# Reading a minibinder's interface with an E2F/DP family protein

A tyrosine projects from a helix of our target, an aromatic ring in a site rich in charged side chains. The target is an E2F/DP family winged-helix DNA-binding domain-containing protein from Spironucleus salmonicida, and its partner is an 83-residue minibinder.

Target sequence: MSLSAITQKITVFLQQRDYVSFSNKELGYRLGITTTRISDVLNVLASVLILNRKNRNFIWKRCDIIHQFQAFYASLDSEGRNTSIFEHTKTVVFKLKSGHELDKDRRTYDVLAVLRALGVINKNRNWSLNGEPVNTSHLSLLPTYEVDTGLVYQFSFGYEFDL

Starting binder sequence: QEYFSLRLEFGSLKEMEKFFEAMLKQFLKDIAEDYKERAENEDDPEEIAALKKLYEKDVAERYAKHERDVAAYAKYLERRRRQ

Predicted complex (target, then binder):
Amino acid sequence: MSLSAITQKITVFLQQRDYVSFSNKELGYRLGITTTRISDVLNVLASVLILNRKNRNFIWKRCDIIHQFQAFYASLDSEGRNTSIFEHTKTVVFKLKSGHELDKDRRTYDVLAVLRALGVINKNRNWSLNGEPVNTSHLSLLPTYEVDTGLVYQFSFGYEFDL
Amino acid sequence: QEYFSLRLEFGSLKEMEKFFEAMLKQFLKDIAEDYKERAENEDDPEEIAALKKLYEKDVAERYAKHERDVAAYAKYLERRRRQ
């Protein structure tokens, strides 16, 4: 399953809910996706403020994905601090914002595939943003509601060696 | 790097090899789909060639990782047997 297809499957799952909290392993188990593959997508979504990272969980609160991304874009003022995919997502978006050339490496292509599948960027000849930036003053946390967190199941003693 | 990442117990070396081969096959299938999609979205022949090189590099690195994983687990089993 490609990162684009994983992103779309995650988006369909999230958009059915006002609030959900899950680990990468819990959602991977529910969606039939390996922890390694889903972790990359979830960390991209968290970097661009579509998900919140808290401890070892990701938290979804219903939002307009395009507007949430545009708010992130408007507030972004520097590259990421390290080479993790969470921070590299900031580097990729910053380069798009500043008109700098993107790196031609796997991690950059992985980030671009996820962002394209979200509908927040597109590629005609060059990567570019979809829609206009949103004023960050309009961002707010939605009220917390009881939602289906359905993922009580923990991984069994499975192989996790360099997932 | 914690030992919990090797807490799978296999009844034989053959069972361990089957598990690692299944993980390898799934990874190779996943990245083949990724690079196919990326190439289909690209019009520039130079970019398509660069994607092919990246794909070949990722495949080679994953095979190398597989060999390291098999070797590491074999060493783990040997250590357990001596205790």
């Amino acid at each position: 399953m490609s990162l684009s297809a994983i992103t779309q499957k995650i988006t369909v799952f999230l958009q059915q809910r006002d609030y959900v909290s899950f680990s990468n392993k819990e959602l991977g188990y529910r969606l039939g996706i390996t922890t390694t593959r889903i972790s990359d997508v979830l960390n991209v979504l968290a970097s661009v403020l579509i998900l919140n990272r808290k401890n070892r969980n990701f938290i979804w609160k219903r939002c307009d994905i395009i507007h949430q991304f545009q708010a992130f874009y408007a507030s972004l003022d520097s590259e990421g601090r390290n080479t993790s995919i969470f921070e590299h997502t900031k580097t990729v978006v910053f380069k798009l914002k500043s008109g700098h050339e993107l790196d031609k490496d796997r991690r950059t292509y992985d980030v671009l595939a996820v962002l394209r599948a979200l509908g927040v960027i597109n590629k005609n000849r060059n990567w570019s943003l979809n829609g206009e930036p949103v004023n960050t003053s309009h961002l707010s946390l939605l009220p917390t509601y009881e939602v289906d967190t359905g993922l009580v199941y923990q991984f069994s003693f499975g192989y996790e060696f360099d997932l | 790097q914690e030992y919990f990442s090797l807490r799978l117990e296999f009844g034989s070396l053959k069972e361990m090899e089957k598990f690692f081969e299944a993980m390898l096959k799934q990874f190779l299938k996943d990245i083949a789909e990724d690079y196919k999609e990326r190439a289909e979205n690209e019009d520039d022949p130079e970019e398509i060639a660069a994607l092919k090189k990246l794909y070949e590099k990722d495949v080679a690195e994953r095979y190398a990782k597989h060999e390291r994983d098999v070797a590491a687990y074999a060493k783990y089993l040997e250590r357990r047997r001596r205790q």

All structures and effects described here come from computation, and none from experiment. Each round mutates the best design so far, called the template, and is judged against it.

## Round 1

What do F20Q in the binder's helix 1 and K65R in helix 2 do together?

Result: The pair is predicted to be neutral, and the template stays. Gln20 gives up the packing of Phe20 against target Tyr159, while position 65 has no lasting contact either way. The pose shifts and binder Asp58 loses its salt bridge to target Arg106, with no evident net cost.

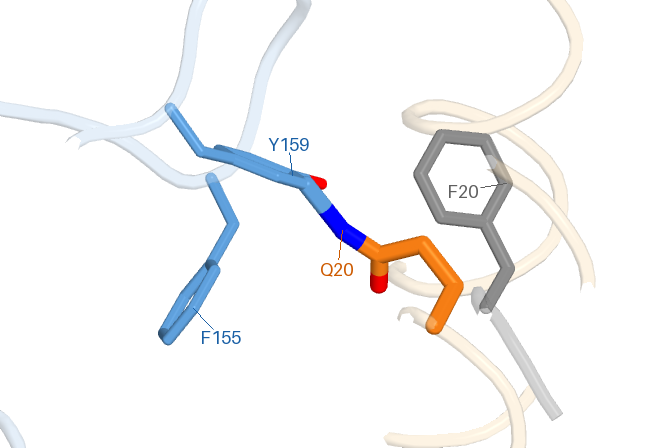
F20Q near target Phe155 and Tyr159, with the old side chain gray, the new one orange and target residues blue. These views use one predicted model apiece and draw its polar contacts as dashes; the description keeps to bonds found in a majority of the models.

## Round 2

How does Q26L, a hydrophobic replacement in helix 1, fare?

Result: It brings a large predicted loss. Gln26 only grazes target Thr34, yet the leucine variant cannot be placed reliably on the target. So faint a contact does not explain the loss.

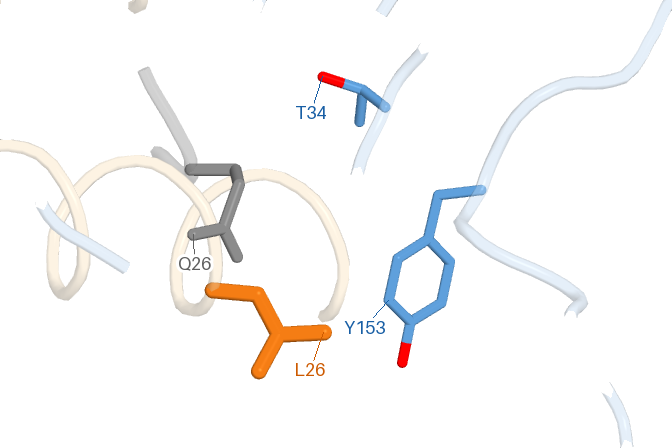
Q26L with target Thr34 and Tyr153.

## Round 3

D30E lengthens an acid in helix 1 by one methylene. Does that matter?

Result: The mutation is predicted to be strongly deleterious. Asp30 hydrogen-bonds to the backbone of target Met1 and lies against target Arg37 in a salt bridge. Glutamate keeps the charge but leaves the pose uncertain, which suggests that serving both partners requires the shorter reach.

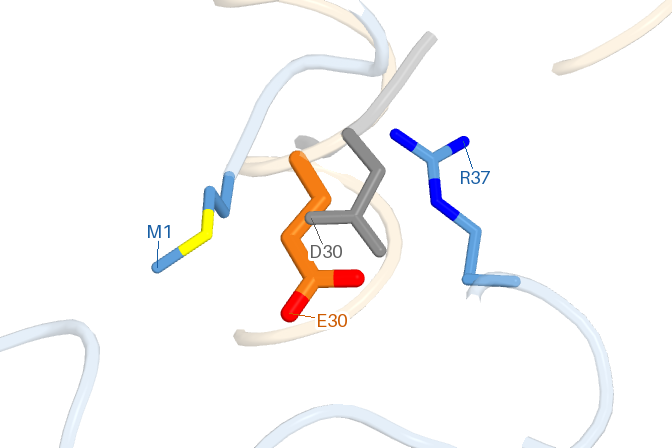
D30E with target Met1 and Arg37.

## Round 4

What about E42L, in the loop between the helices?

Result: The predicted loss is large. Glu42 forms a salt bridge with target Lys123, which leucine cannot do, and no dependable pose emerges. A polar, acidic side chain probably suits this lysine-bearing part of the site.

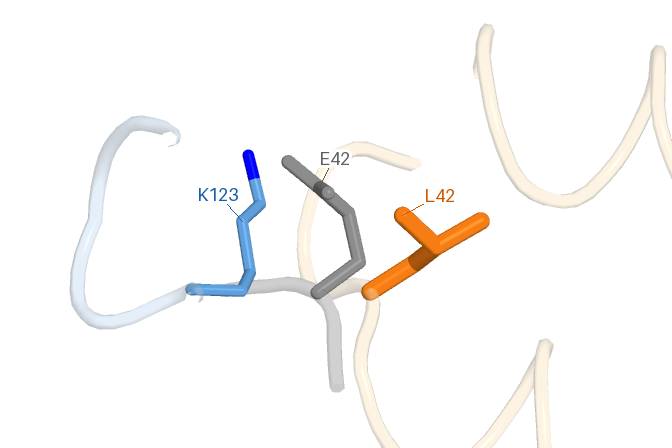
E42L beside target Lys123.

## Round 5

What follows when D58A trims an acid in helix 2?

Result: A large predicted loss follows. Asp58 rests against target Arg106 and pairs with its charge, and with alanine the binder's placement becomes doubtful. Round 1 loses that salt bridge without penalty, so packing or local polarity may also matter.

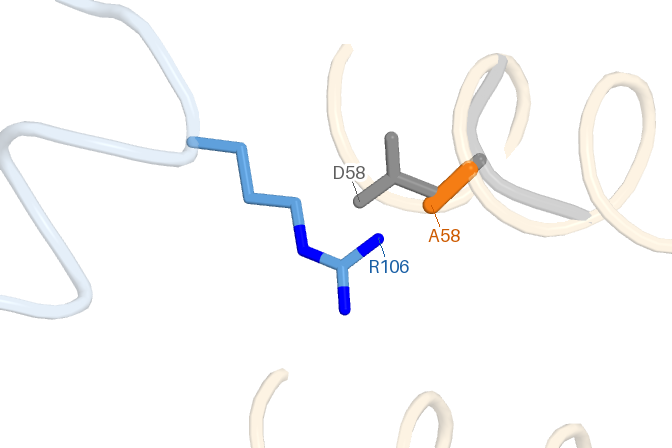
D58A near target Arg106, with the variant laid onto the earlier design's pose.

## Round 6

R38F exchanges a charge for a ring in helix 1. Which way does it go?

Result: It is predicted to be neutral, so the starting design remains the template. Arg38 packs against target Tyr109 and forms a salt bridge with target Asp110. In a shifted pose Phe38 keeps only the packing, and perhaps ring contact offsets the missing charge pair.

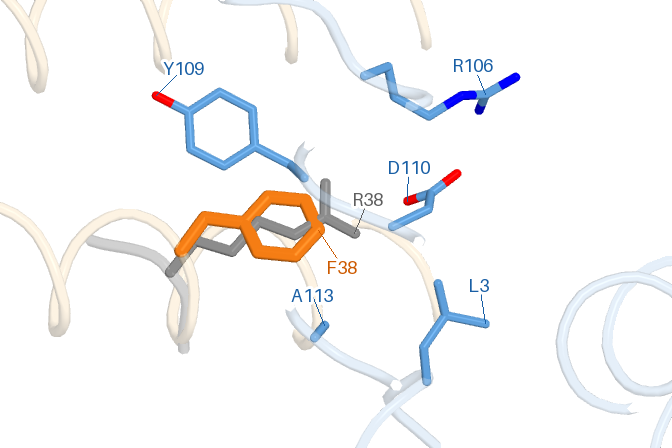
R38F among target Leu3, Arg106, Tyr109, Asp110 and Ala113.

## Round 7

What does N41W do at the end of helix 1?

Result: It gives a predicted gain and becomes the template. Asn41 offers a hydrogen bond to target Arg116, whereas Trp41 nestles against target Tyr109, Leu112, Ala113, Arg116 and Trp127. The broad indole plausibly covers nonpolar surface that asparagine cannot reach. The pose also shifts, bringing binder Phe4 against target Lys25.

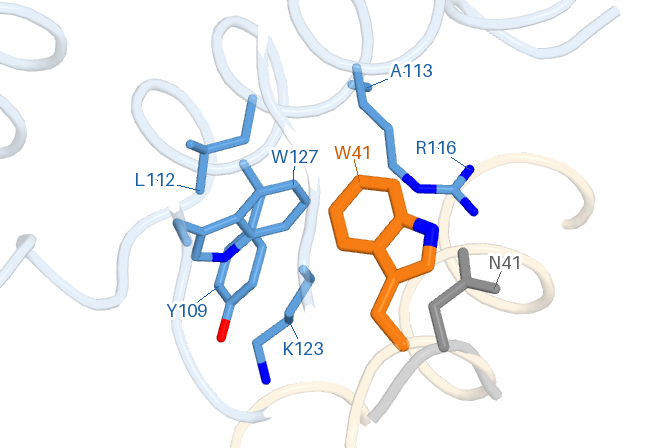
N41W among target Tyr109, Leu112, Ala113, Arg116, Lys123 and Trp127.

## Round 8

How does the design respond to L8V in its N-terminal loop?

Result: No clear change is predicted, and the mutation is set aside. Leu8 touches target Tyr153 and Phe155, while Val8 meets target Phe161 as the pose moves. One aromatic partner seems to serve about as well as the others.

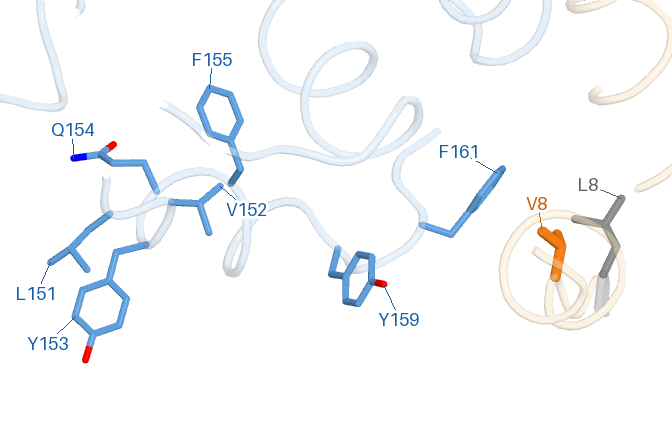
L8V near target residues including Tyr153, Phe155 and Phe161.

## Round 9

What comes of combining Q1W at the N-terminus with E33I in helix 1?

Result: The combination is predicted to be neutral and is not kept. Position 1 stays free of stable contacts. Glu33 packs against target Met1 and Ser2 and hydrogen-bonds to their backbone, whereas Ile33 merely touches Ser2. The shifted pose separates binder Phe4 from target Lys25, but also binder Asp34 from the like-charged target Asp110, so costs and relief may cancel.

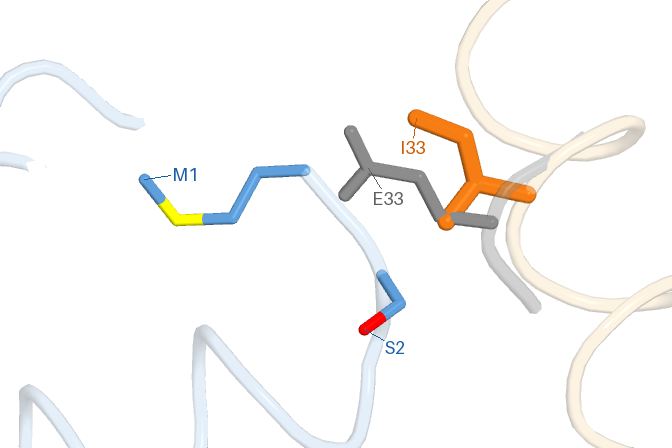
E33I with target Met1 and Ser2.

## Round 10

Does L51M in helix 2 make a difference?

Result: The prediction is essentially unchanged, and leucine stays. Both side chains lean on target Tyr109, so either hydrophobic shape appears adequate. The pose shifts, and binder Phe4 leaves target Lys25.

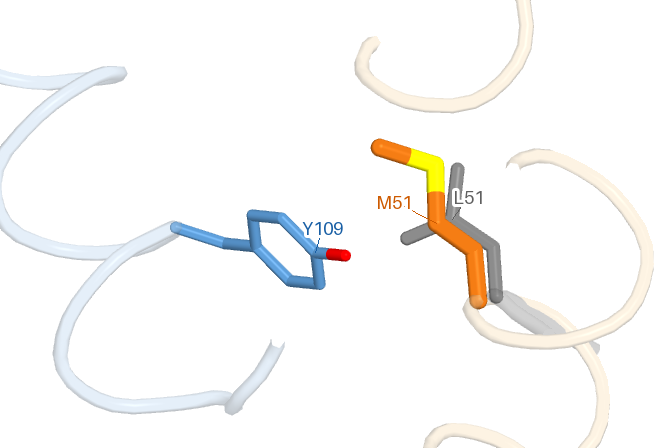
L51M beside target Tyr109.

## Round 11

What if D30W puts an indole into helix 1?

Result: This is predicted to be highly deleterious. Asp30 touches target Met1 and Arg37, accepting a backbone hydrogen bond from the first and pairing with the charge of the second. Tryptophan can supply neither polar interaction, and no trustworthy pose results. With D30E, this points to a need for a short acid.

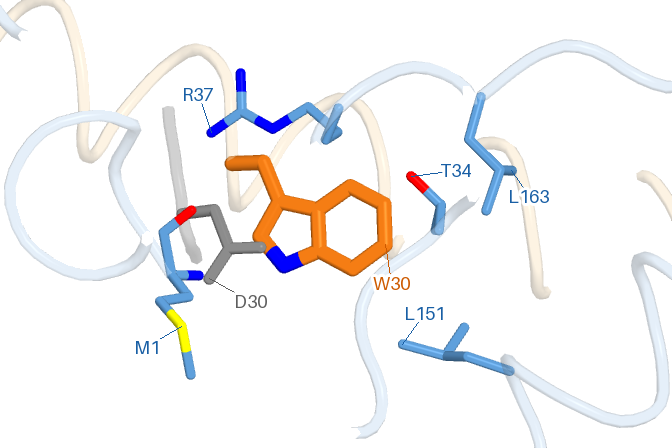
D30W with target Met1, Thr34, Arg37, Leu151 and Leu163.

## Round 12

One turn along helix 1, what is the effect of D34A?

Result: The effect is a large predicted loss. Asp34 touches target Ser2, hydrogen-bonds to the backbone of target Leu3 and forms a salt bridge with target Arg37. Alanine leaves the binding mode unresolved, so these interactions apparently outweigh any repulsion from nearby target Asp110.

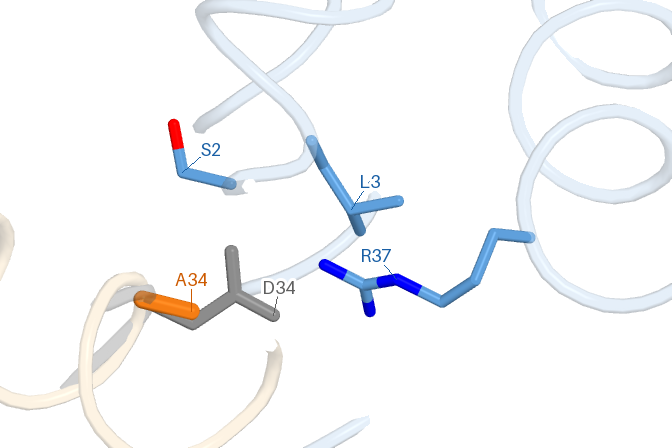
D34A near target Ser2, Leu3 and Arg37, with the variant laid onto the earlier design's pose.

## Round 13

R38Y places a phenol in helix 1. How does it compare with arginine?

Result: It yields a large predicted gain and is carried forward. Tyr38 keeps the contact with target Tyr109, adds target Ala113, and replaces the salt bridge to target Asp110 with a hydrogen bond. A ring with a polar tip may satisfy both sides of this patch, as phenylalanine cannot, although R38F is tested without Trp41.

The pose adjusts too. Binder Trp41 gains packing and a backbone hydrogen bond with target Lys123, and binder Glu42 moves its salt bridge from that lysine to target Lys104. Binder Glu47 loses its own bridge to Lys104, and binder Leu54 leaves target Tyr109.

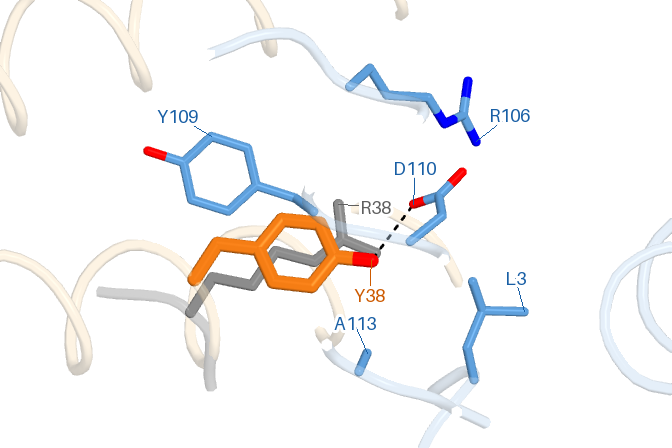
R38Y among target Leu3, Arg106, Tyr109, Asp110 and Ala113.

## Round 14

What happens when R62Q removes a charge from helix 2?

Result: The mutation is predicted to be neutral, and the template stands. Neither side chain holds a contact with the target. A shift brings binder Leu54 against target Arg106 without evident benefit.

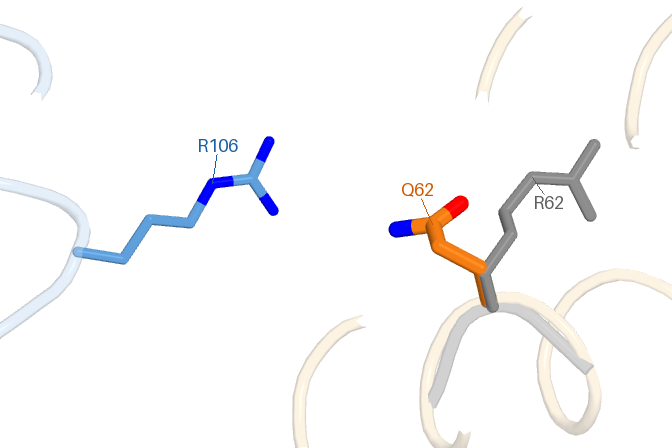
R62Q near target Arg106, with the old binder laid onto the new pose.

## Round 15

How do E2Q in the N-terminal loop and Y38H in helix 1 fare together?

Result: They produce a large predicted loss. Position 2 has no stable contact before or after. His38 still meets target Tyr109 but loses target Ala113 and the hydrogen bond to target Asp110. Its shorter reach is the likelier cause, though the two mutations are not separated.

As the pose moves, binder Trp41 loses target Leu112, and binder Glu37 trades a salt bridge with target Arg116 for a hydrogen bond to target Ser2. Binder Glu42 and Glu47 return to their earlier lysine partners.

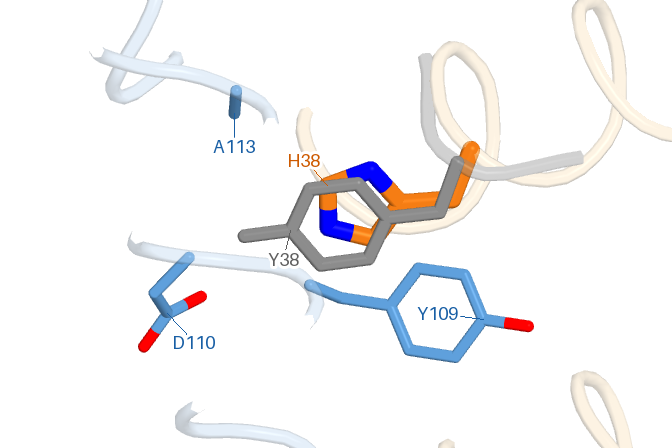
Y38H with target Tyr109, Asp110 and Ala113, the old binder laid onto the new pose.

## Round 16

L51G removes a side chain from helix 2. What is the consequence?

Result: It is predicted to be strongly deleterious. Gly51 cannot reach target Tyr109 as leucine does, and binder Leu54 touches that ring without making up the difference. Since methionine is tolerated, hydrophobic bulk seems to count here, and glycine may also weaken the helix.

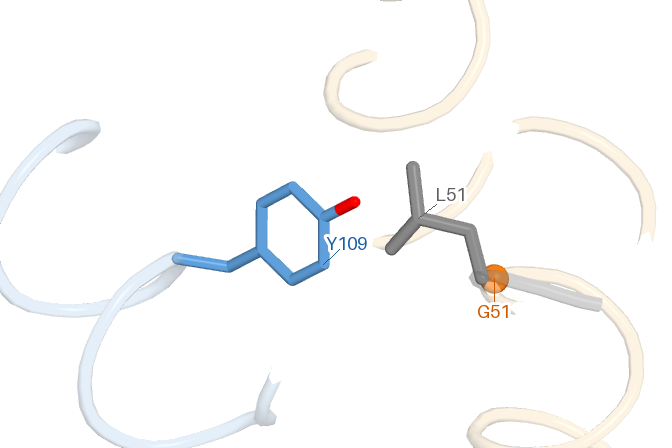
L51G beside target Tyr109.

## Round 17

What do Y3F and L6G do in the N-terminal loop?

Result: The pair is predicted to be beneficial and joins the template. The pose shifts, but neither position steadily touches the target before or after. The contacts offer no explanation, and neither mutation can take the credit alone.

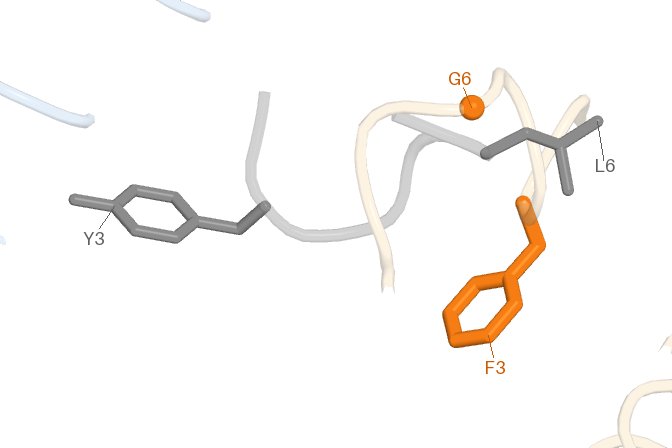
Y3F and L6G, with the old binder laid onto the new pose and no target residue close enough to draw.

## Round 18

What does shortening an acid in helix 1 with E33D do?

Result: Neither gain nor loss is predicted, so glutamate stays. Glu33 packs and hydrogen-bonds at both target Met1 and Ser2, while Asp33 keeps the bond to the Met1 backbone and the packing against Ser2. Binder Asp34 also loses its packing against that serine. Position 33 appears forgiving.

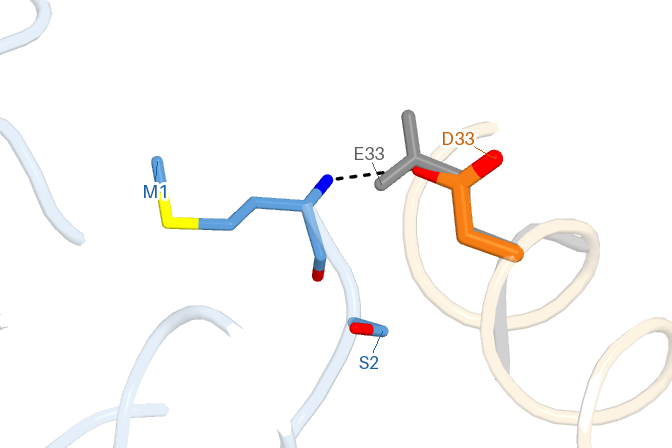
E33D with target Met1 and Ser2, the old binder laid onto the new pose.

## What does this target want from a binder?

The best design is the template from round 17. It carries Y3F, L6G, R38Y and N41W, with a large predicted gain over the start and a confidently modelled interface.

Final binder sequence: QEFFSGRLEFGSLKEMEKFFEAMLKQFLKDIAEDYKEYAEWEDDPEEIAALKKLYEKDVAERYAKHERDVAAYAKYLERRRRQ

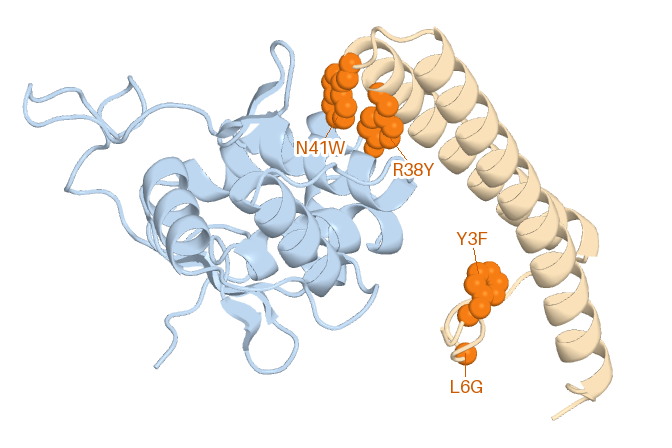
The final complex, with the target pale blue, the binder pale orange and side chains that differ from the start as orange spheres.

The predictions favor aromatic and hydrophobic side chains gathered around target Tyr109. On the binder, that means tryptophan at 41 to span the surface toward target Leu112 and Trp127, tyrosine at 38 to pack while hydrogen-bonding to target Asp110, and leucine or methionine at 51.

Around this core they favor acids. Binder Asp30 and Asp34 engage the target's N-terminal backbone and Arg37, binder Glu42 pairs with a target lysine, and binder Asp58 meets target Arg106. Binder positions 8, 33 and 62 tolerate the replacements tried, while Gln26 and the Phe3 and Gly6 pair are preferred for reasons the contacts do not reveal. The predictions argue against stripping those four acids, enlarging Asp30, emptying position 51 and, probably, shortening the reach of Tyr38.